# Nanobody substitutions against a Pseudomonas DUF6555 protein

Target, a DUF6555 family protein from Pseudomonas sp. HR96 (possibly one domain of it): MSKKLYIISYHLHGQPKQFPIHTDQPLTESEAWHWAACDVGVARIPKSTRDKFEKMTKQTAGRFGITDVGYQVR

Starting nanobody: QVQLQESGGGLVQAGGSLRLSCAASAALSIINIAGWYRQAPGKERAAAAAAGRGGGTYAADSVKGRFTISRDNAKNTVYLQMNSLKPEDTAVYYCAAFVVTPDPKYYWGQGTQVTVSS

Co-folded model of the target and the binder:
Amino acid sequence: MSKKLYIISYHLHGQPKQFPIHTDQPLTESEAWHWAACDVGVARIPKSTRDKFEKMTKQTAGRFGITDVGYQVR
Amino acid sequence: QVQLQESGGGLVQAGGSLRLSCAASAALSIINIAGWYRQAPGKERAAAAAAGRGGGTYAADSVKGRFTISRDNAKNTVYLQMNSLKPEDTAVYYCAAFVVTPDPKYYWGQGTQVTVSS
Repeated sequence: MSKKLYIISYHLHGQPKQFPIHTDQPLTESEAWHWAACDVGVARIPKSTRDKFEKMTKQTAGRFGITDVGYQVR
Repeated sequence: QVQLQESGGGLVQAGGSLRLSCAASAALSIINIAGWYRQAPGKERAAAAAAGRGGGTYAADSVKGRFTISRDNAKNTVYLQMNSLKPEDTAVYYCAAFVVTPDPKYYWGQGTQVTVSS
């Protein structure tokens, strides 16, 4: 299945941000919050090269000032 | 493509200090998370310390209080200050950069050897 390009939008401390991301699967709301946290640079770091990023919940991302997360396919 | 070049490794006595440098070929502002992983013989490569551009930091329990990570945006360089070094810190240290957009990917340096003698 070919990758899709999404534009993820969010606010950081009230300031609008957006970025493009390629995905193999259709995005879900929880994944969009996770990628927004990664874009900000507050997502949890894998402890080893075999670990995956721990998904960041909407609640946790909100504590870092992330709000209004949305996504559109391009 | 992000290229990473480590420097600053070497041989040091226990209790000593080293400062590792990692020069990036891209602006640090596009690198979402930058840090240092290490691999001792017979062990998997594991995170030692890392910092996100959004301010969060990580340090493995074994290095907390001894290792400090910093980013110098003007020089596109990430530093690892290693103090109070112990023989168990002996490893190859790899600079790593995670870039989210548009294709989430880790980039790795070639590694620099740190050897801590008794």

The site includes a target strand (F19 to H22), a helix (W35 to V40) and the following loop (G41 to F53). Initially, the binder's CDR3 reaches all three, CDR1 and CDR2 meet the helix end and loop, and framework residues flank the loop. Numbering is sequential along each chain, with no antibody scheme.

All structures and binding changes here are computed predictions, not experimental observations. Each variant is built from and compared with the parent, the best design so far.

## I33V, G52S, Y106I

Binder I33 rests against target I45 and F53, binder G52 grazes target G41, and binder Y106 lies on target P46 and F53. The variant is a large predicted loss, with no reliable placement on the target. Trimming two side chains that share target F53 may loosen that hydrophobic patch, or serine may crowd the loop.

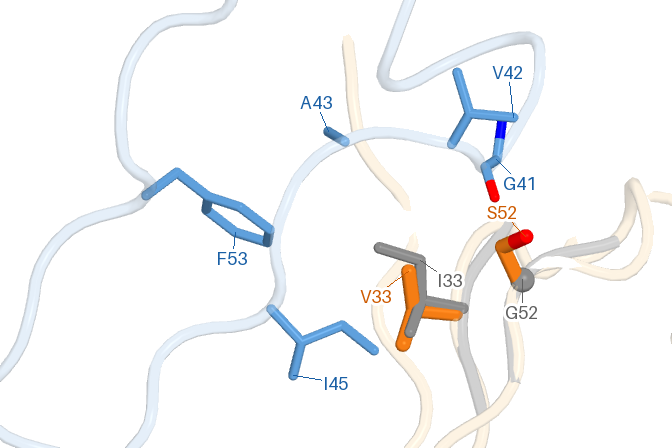
I33V and G52S on the parent's pose near target G41, I45 and F53, with old side chains gray, new ones orange and target residues blue. These views use one predicted model apiece and draw its polar contacts as dashes; the discussion ignores those that don't recur across predictions.

## R53K, G56D, D103E

In the binder, R53 forms a salt bridge and hydrogen bond with target D39, G56 has no steady partner, and D103 hydrogen-bonds to target H22. A predicted loss follows. Binder K53 only brushes target D39, D56 touches target V42, and E103 trades target H22 for a salt bridge with target K3. Lysine keeps the charge but lacks arginine's broad hydrogen-bonding group, which may explain the vanished D39 pairing.

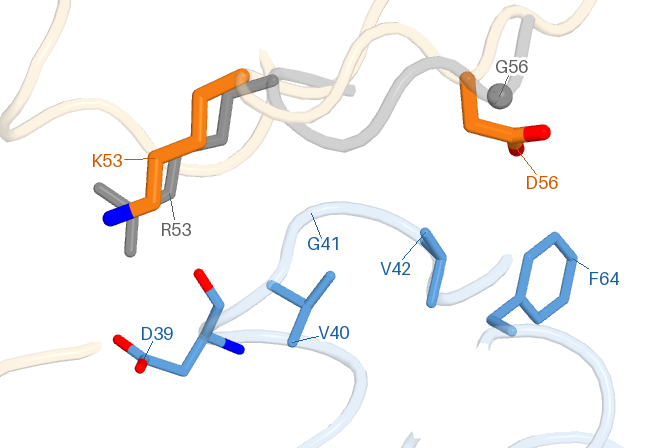
R53K and G56D beside target D39 to V42.

## R53F, V100N

Binder R53 pairs with target D39, while V100 in CDR3 sits against target F19 and C38. Together the substitutions bring a large predicted loss, and the docking becomes uncertain. Phenylalanine cannot form the salt bridge, and asparagine puts a polar amide on a nonpolar surface. Either could be responsible.

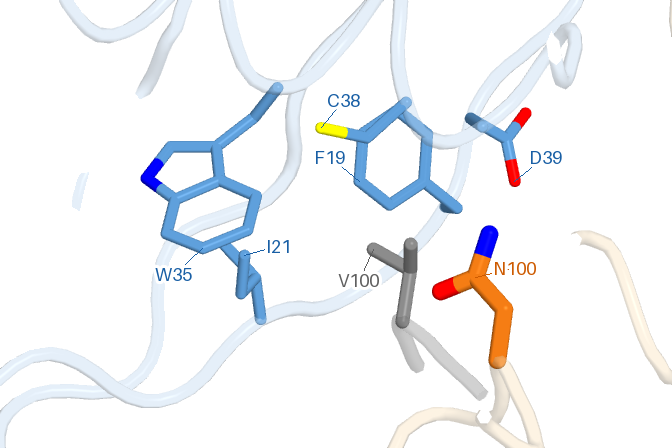
V100N on the parent's pose, near target F19, W35 and C38.

## R53T, G55T, Y58R

These substitutions all fall in CDR2, where R53 holds target D39, G55 has no lasting contact, and Y58 skims target I45 and K47. The predicted loss is large and no dependable pose emerges. Threonine cannot replace the arginine's charge, and at binder position 55 it may restrict a flexible turn.

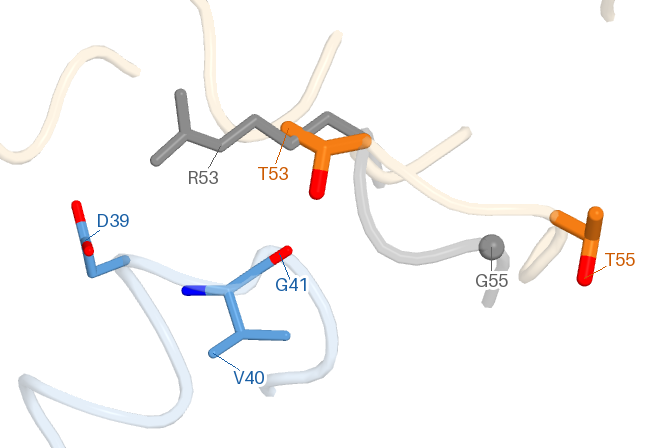
R53T and G55T on the parent's pose, beside target D39, V40 and G41.

## A50E, A51L, P102D

Binder A50 touches target I45, which A51 only just reaches. Binder P102 lies along target P20 and H22, with a backbone hydrogen bond to the latter. This variant suffers a large predicted loss, leaving its contacts unresolved. Burying glutamate against isoleucine is one plausible cost.

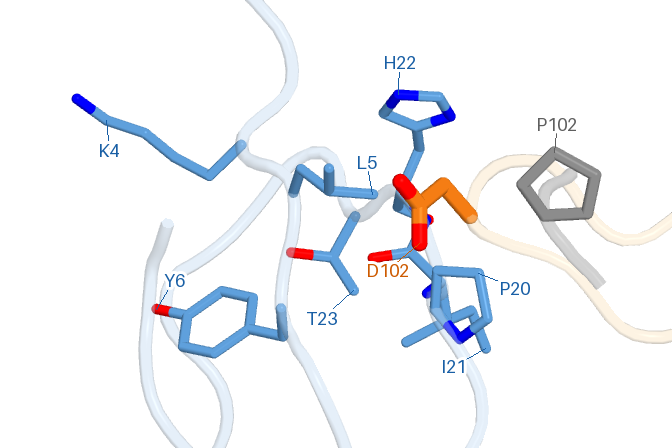
P102D on the parent's pose, beside target P20, I21 and H22.

## I33K, P102M, D103N

Binder I33 covers target I45 and F53, and binder P102 and D103 both hydrogen-bond to target H22. The result is a large predicted loss without a trustworthy complex. Lysine's charge probably suits the hydrophobic patch poorly, though the CDR3 substitutions may contribute.

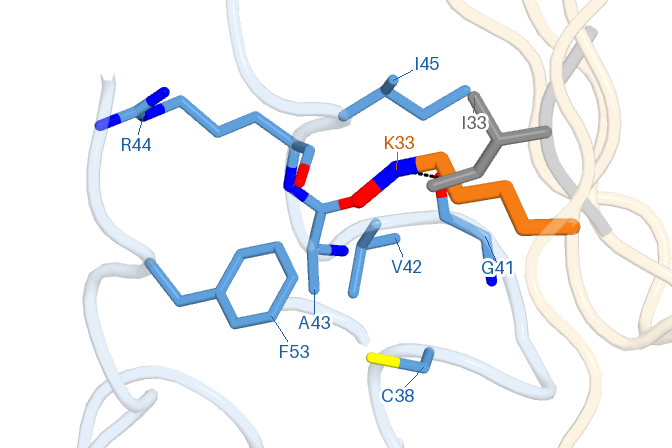
I33K near target C38, I45 and F53.

## A51Q, F98L, P102V

Binder A51 is at the edge of target I45, F98 nestles among target W35, C38 and F53, and P102 follows the target strand. Here there is a predicted loss, and the binder's position is unclear. Leucine may fill the phenylalanine's space poorly in this parent, but its effect is not isolated.

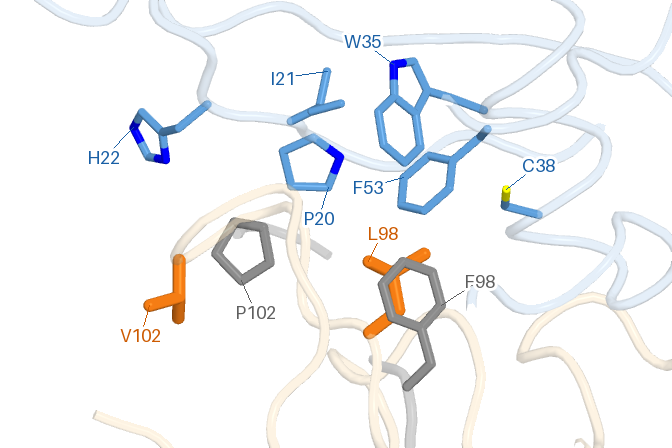
F98L and P102V with target P20 to H22, W35, C38 and F53.

## A50I, Y58W

Both CDR2 residues face target I45, with A50 in contact and Y58 lightly touching it and target K47. Enlarging them gives a large predicted loss and no settled binding mode. The added bulk may leave too little room for the target loop.

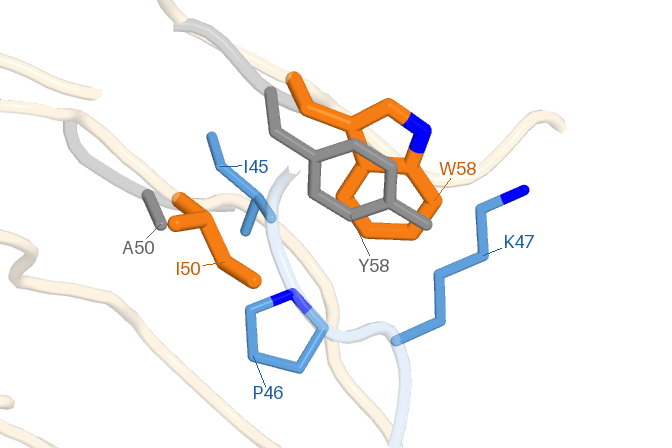
A50I and Y58W facing target I45, P46 and K47.

## I33A, F98V

Binder I33 contacts target I45 and F53, and binder F98 contacts target W35, C38 and F53. The pair yields a predicted gain and becomes the parent.

The pose shifts. Binder A33 now meets target C38 and I45, and V98 meets target W35 and I45, so both leave target F53. Binder N32 hydrogen-bonds to the target D39 side chain instead of the helix backbone, and framework Y37 moves from target P46 to R44 and I45. CDR2 now runs along target D39 to G41, bonded backbone to backbone. Smaller side chains plausibly let the binder settle closer, though neither substitution can be credited alone.

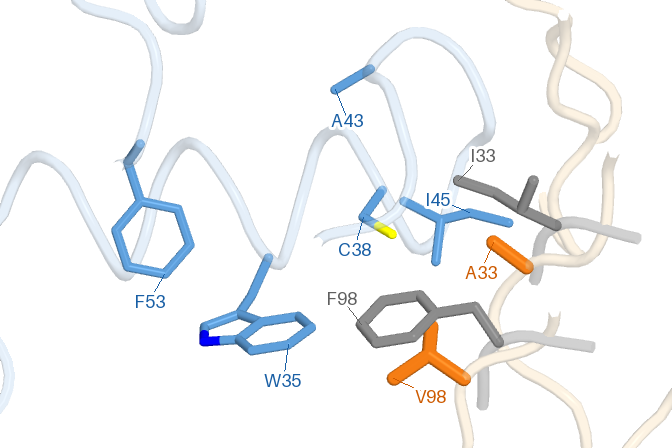
F98V and I33A among target W35, C38, I45 and F53.

## G54R, G55F

In the new parent, binder G54 makes backbone hydrogen bonds with target D39 and V40, and G55 with V40. Replacing them causes a large predicted loss, with no credible pose. Glycine permits close approach and unusual backbone angles, and bulky residues probably compromise both.

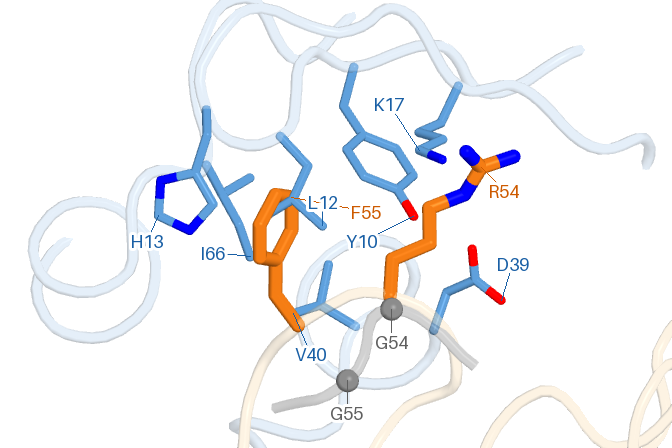
G54R and G55F on the parent's pose, near target L12, D39 and V40.

## R53D, G56S

Binder R53 holds target D39 by both salt bridge and backbone, while G56 bonds to the backbone of target V40. The outcome is a large predicted loss and an ill-defined complex. Aspartate would turn attraction to target D39 into repulsion, and serine may disturb the glycine turn.

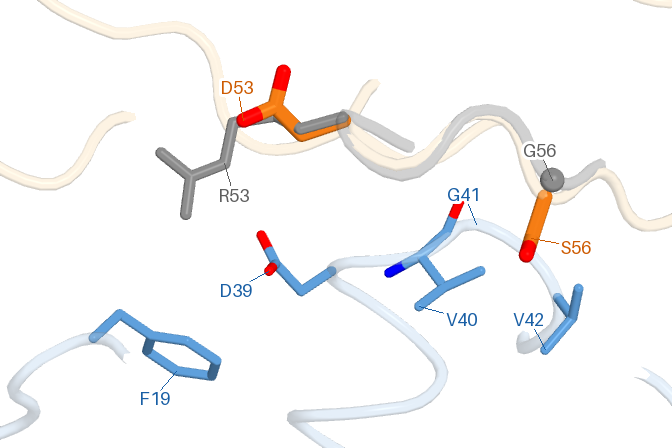
G56S and R53D on the parent's pose, beside target D39 to V42.

## G52L, T57H, P102Y

Binder G52 lies loosely against target C38 to G41, T57 shares a backbone hydrogen bond with target G41, and P102 bonds through its backbone to target H22. A large predicted loss results, and the binder cannot be placed with confidence. Leucine may push CDR2 off the helix end, although all three side chains grow.

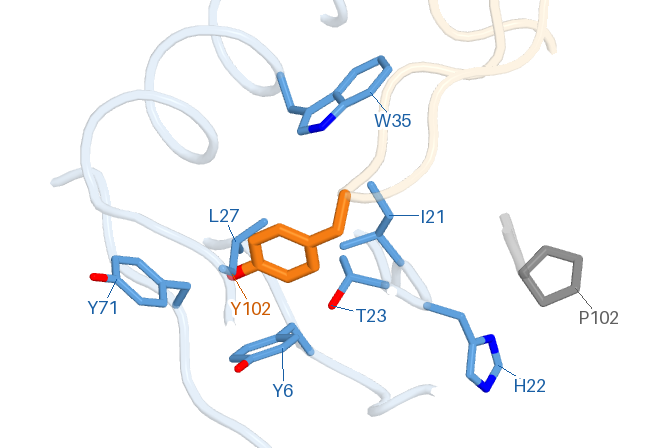
P102Y on the parent's pose, near target I21, H22 and W35.

## R53Y, Y58F

Binder R53 pairs with target D39, and Y58 bonds to the backbone of target G41 while covering V42, A43 and R44. This pair also registers a large predicted loss, with the pose in doubt. Y58F removes only a hydroxyl, so the missing salt bridge is the likelier cause.

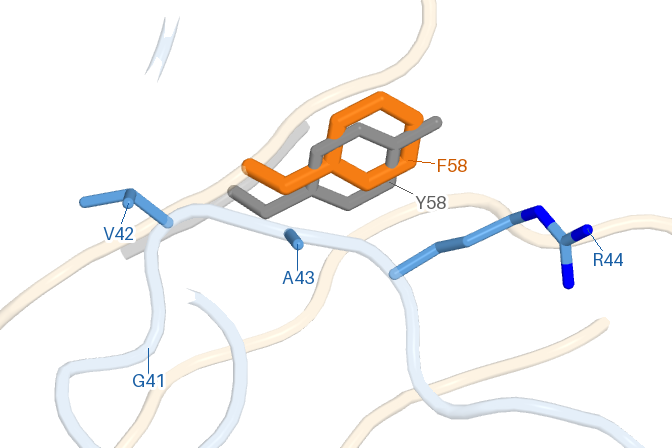
Y58F on the parent's pose, along target G41 to R44.

## V100L, T101A, P102L

In CDR3, V100 contacts target F19, I21 and W35, T101 hydrogen-bonds to the backbone of target P20, and P102 bonds to target H22. The combination is a predicted gain, and all three substitutions are carried forward.

Binder L100 keeps the hydrophobic contacts and adds a backbone hydrogen bond with target H22. The binder's A101 backbone also bonds to H22, while L102 has no steady contact. Binder K105 takes over target I21 from P104 and reaches the H22 backbone. Removing the proline may let CDR3 realign around the larger leucine at 100. Other replacements of P102 appear in losing variants, so its removal alone may not suffice.

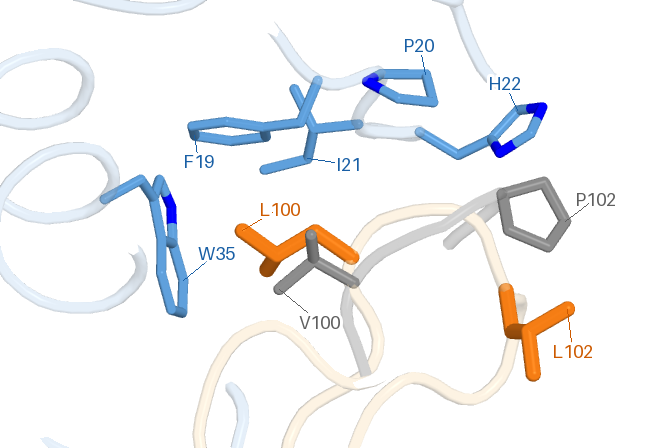
V100L and P102L beside target F19 to H22 and W35.

## V98L, D103G

Binder V98 touches target W35 and I45, and D103 forms a salt bridge with target K3. Predicted binding is essentially unchanged, so the parent stays. Binder L98 keeps target W35 and swaps I45 for C38, while G103 gives up the salt bridge. Binder P104 regains target W35 as Y106 loses it, suggesting that CDR3 compensates by rearranging.

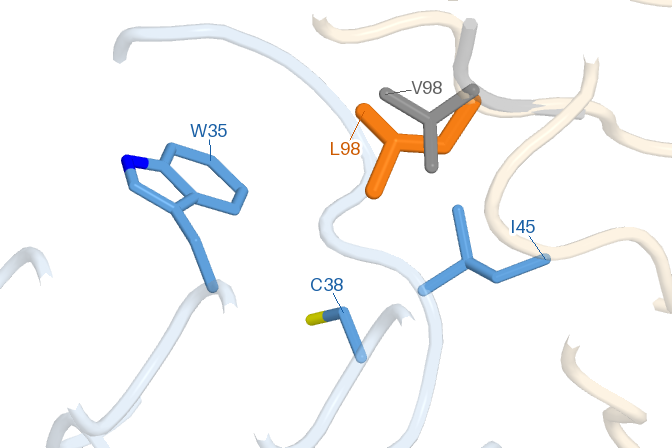
V98L among target W35, C38 and I45.

## Y58A, D103G, K105R

Binder Y58 spans target G41 to R44, and D103 pairs with target K3. Binder K105 contacts target I21 and H22 but sits near the like charge of K3. The variant is predicted to be neutral and is not kept. Binder A58 retains only target V42, G103 loses the salt bridge, and R105 remains close to target K3. New hydrogen bonds from binder G52 to target V40 and from R53 to target Q18 may offset these losses.

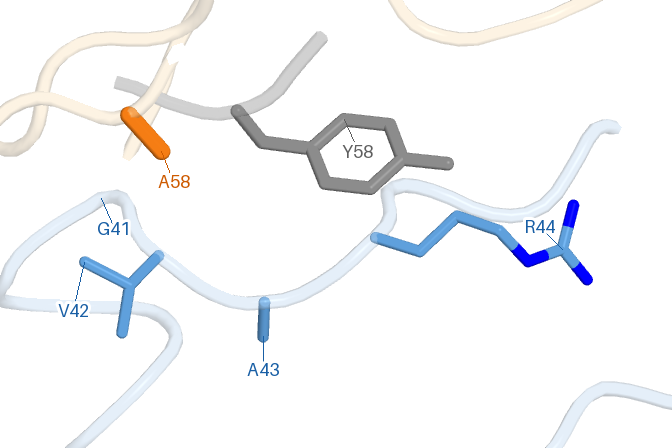
Y58A beside target G41 to R44.

## The best design

The best design carries I33A, F98V, V100L, T101A and P102L. It is a large predicted gain over the start, with a confidently modelled interface.

Final sequence: QVQLQESGGGLVQAGGSLRLSCAASAALSIINAAGWYRQAPGKERAAAAAAGRGGGTYAADSVKGRFTISRDNAKNTVYLQMNSLKPEDTAVYYCAAVVLALDPKYYWGQGTQVTVSS

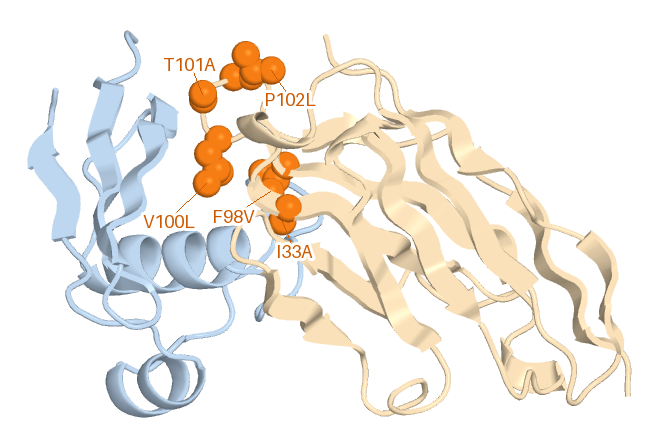
The final complex, with the target pale blue, the binder pale orange and side chains that differ from the start as orange spheres.

## What the target favors

The predictions favor compact nonpolar residues against target W35, C38 and I45: alanine at binder positions 33 and 50, and valine or leucine at 98 alongside A33. Leucine at binder position 100, together with A101 and L102, suits target F19, I21 and W35 while the CDR3 backbone bonds to target H22. Binder Y37, Y106 and W108 line the target loop.

At target D39, the predictions favor arginine at binder position 53, with N32 hydrogen-bonding nearby. Every variant replacing R53 is a predicted loss, though each has other substitutions too. Glycines at binder positions 52 and 54 to 56 appear to let CDR2 follow the backbone of target D39 to G41. The binder's Y58 ring and D103 salt bridge seem more dispensable.

The changes to avoid, as far as these combined substitutions show, are added bulk in CDR2, loss or reversal of the charge facing target D39, and polar or charged side chains at binder positions 33, 50 and 100.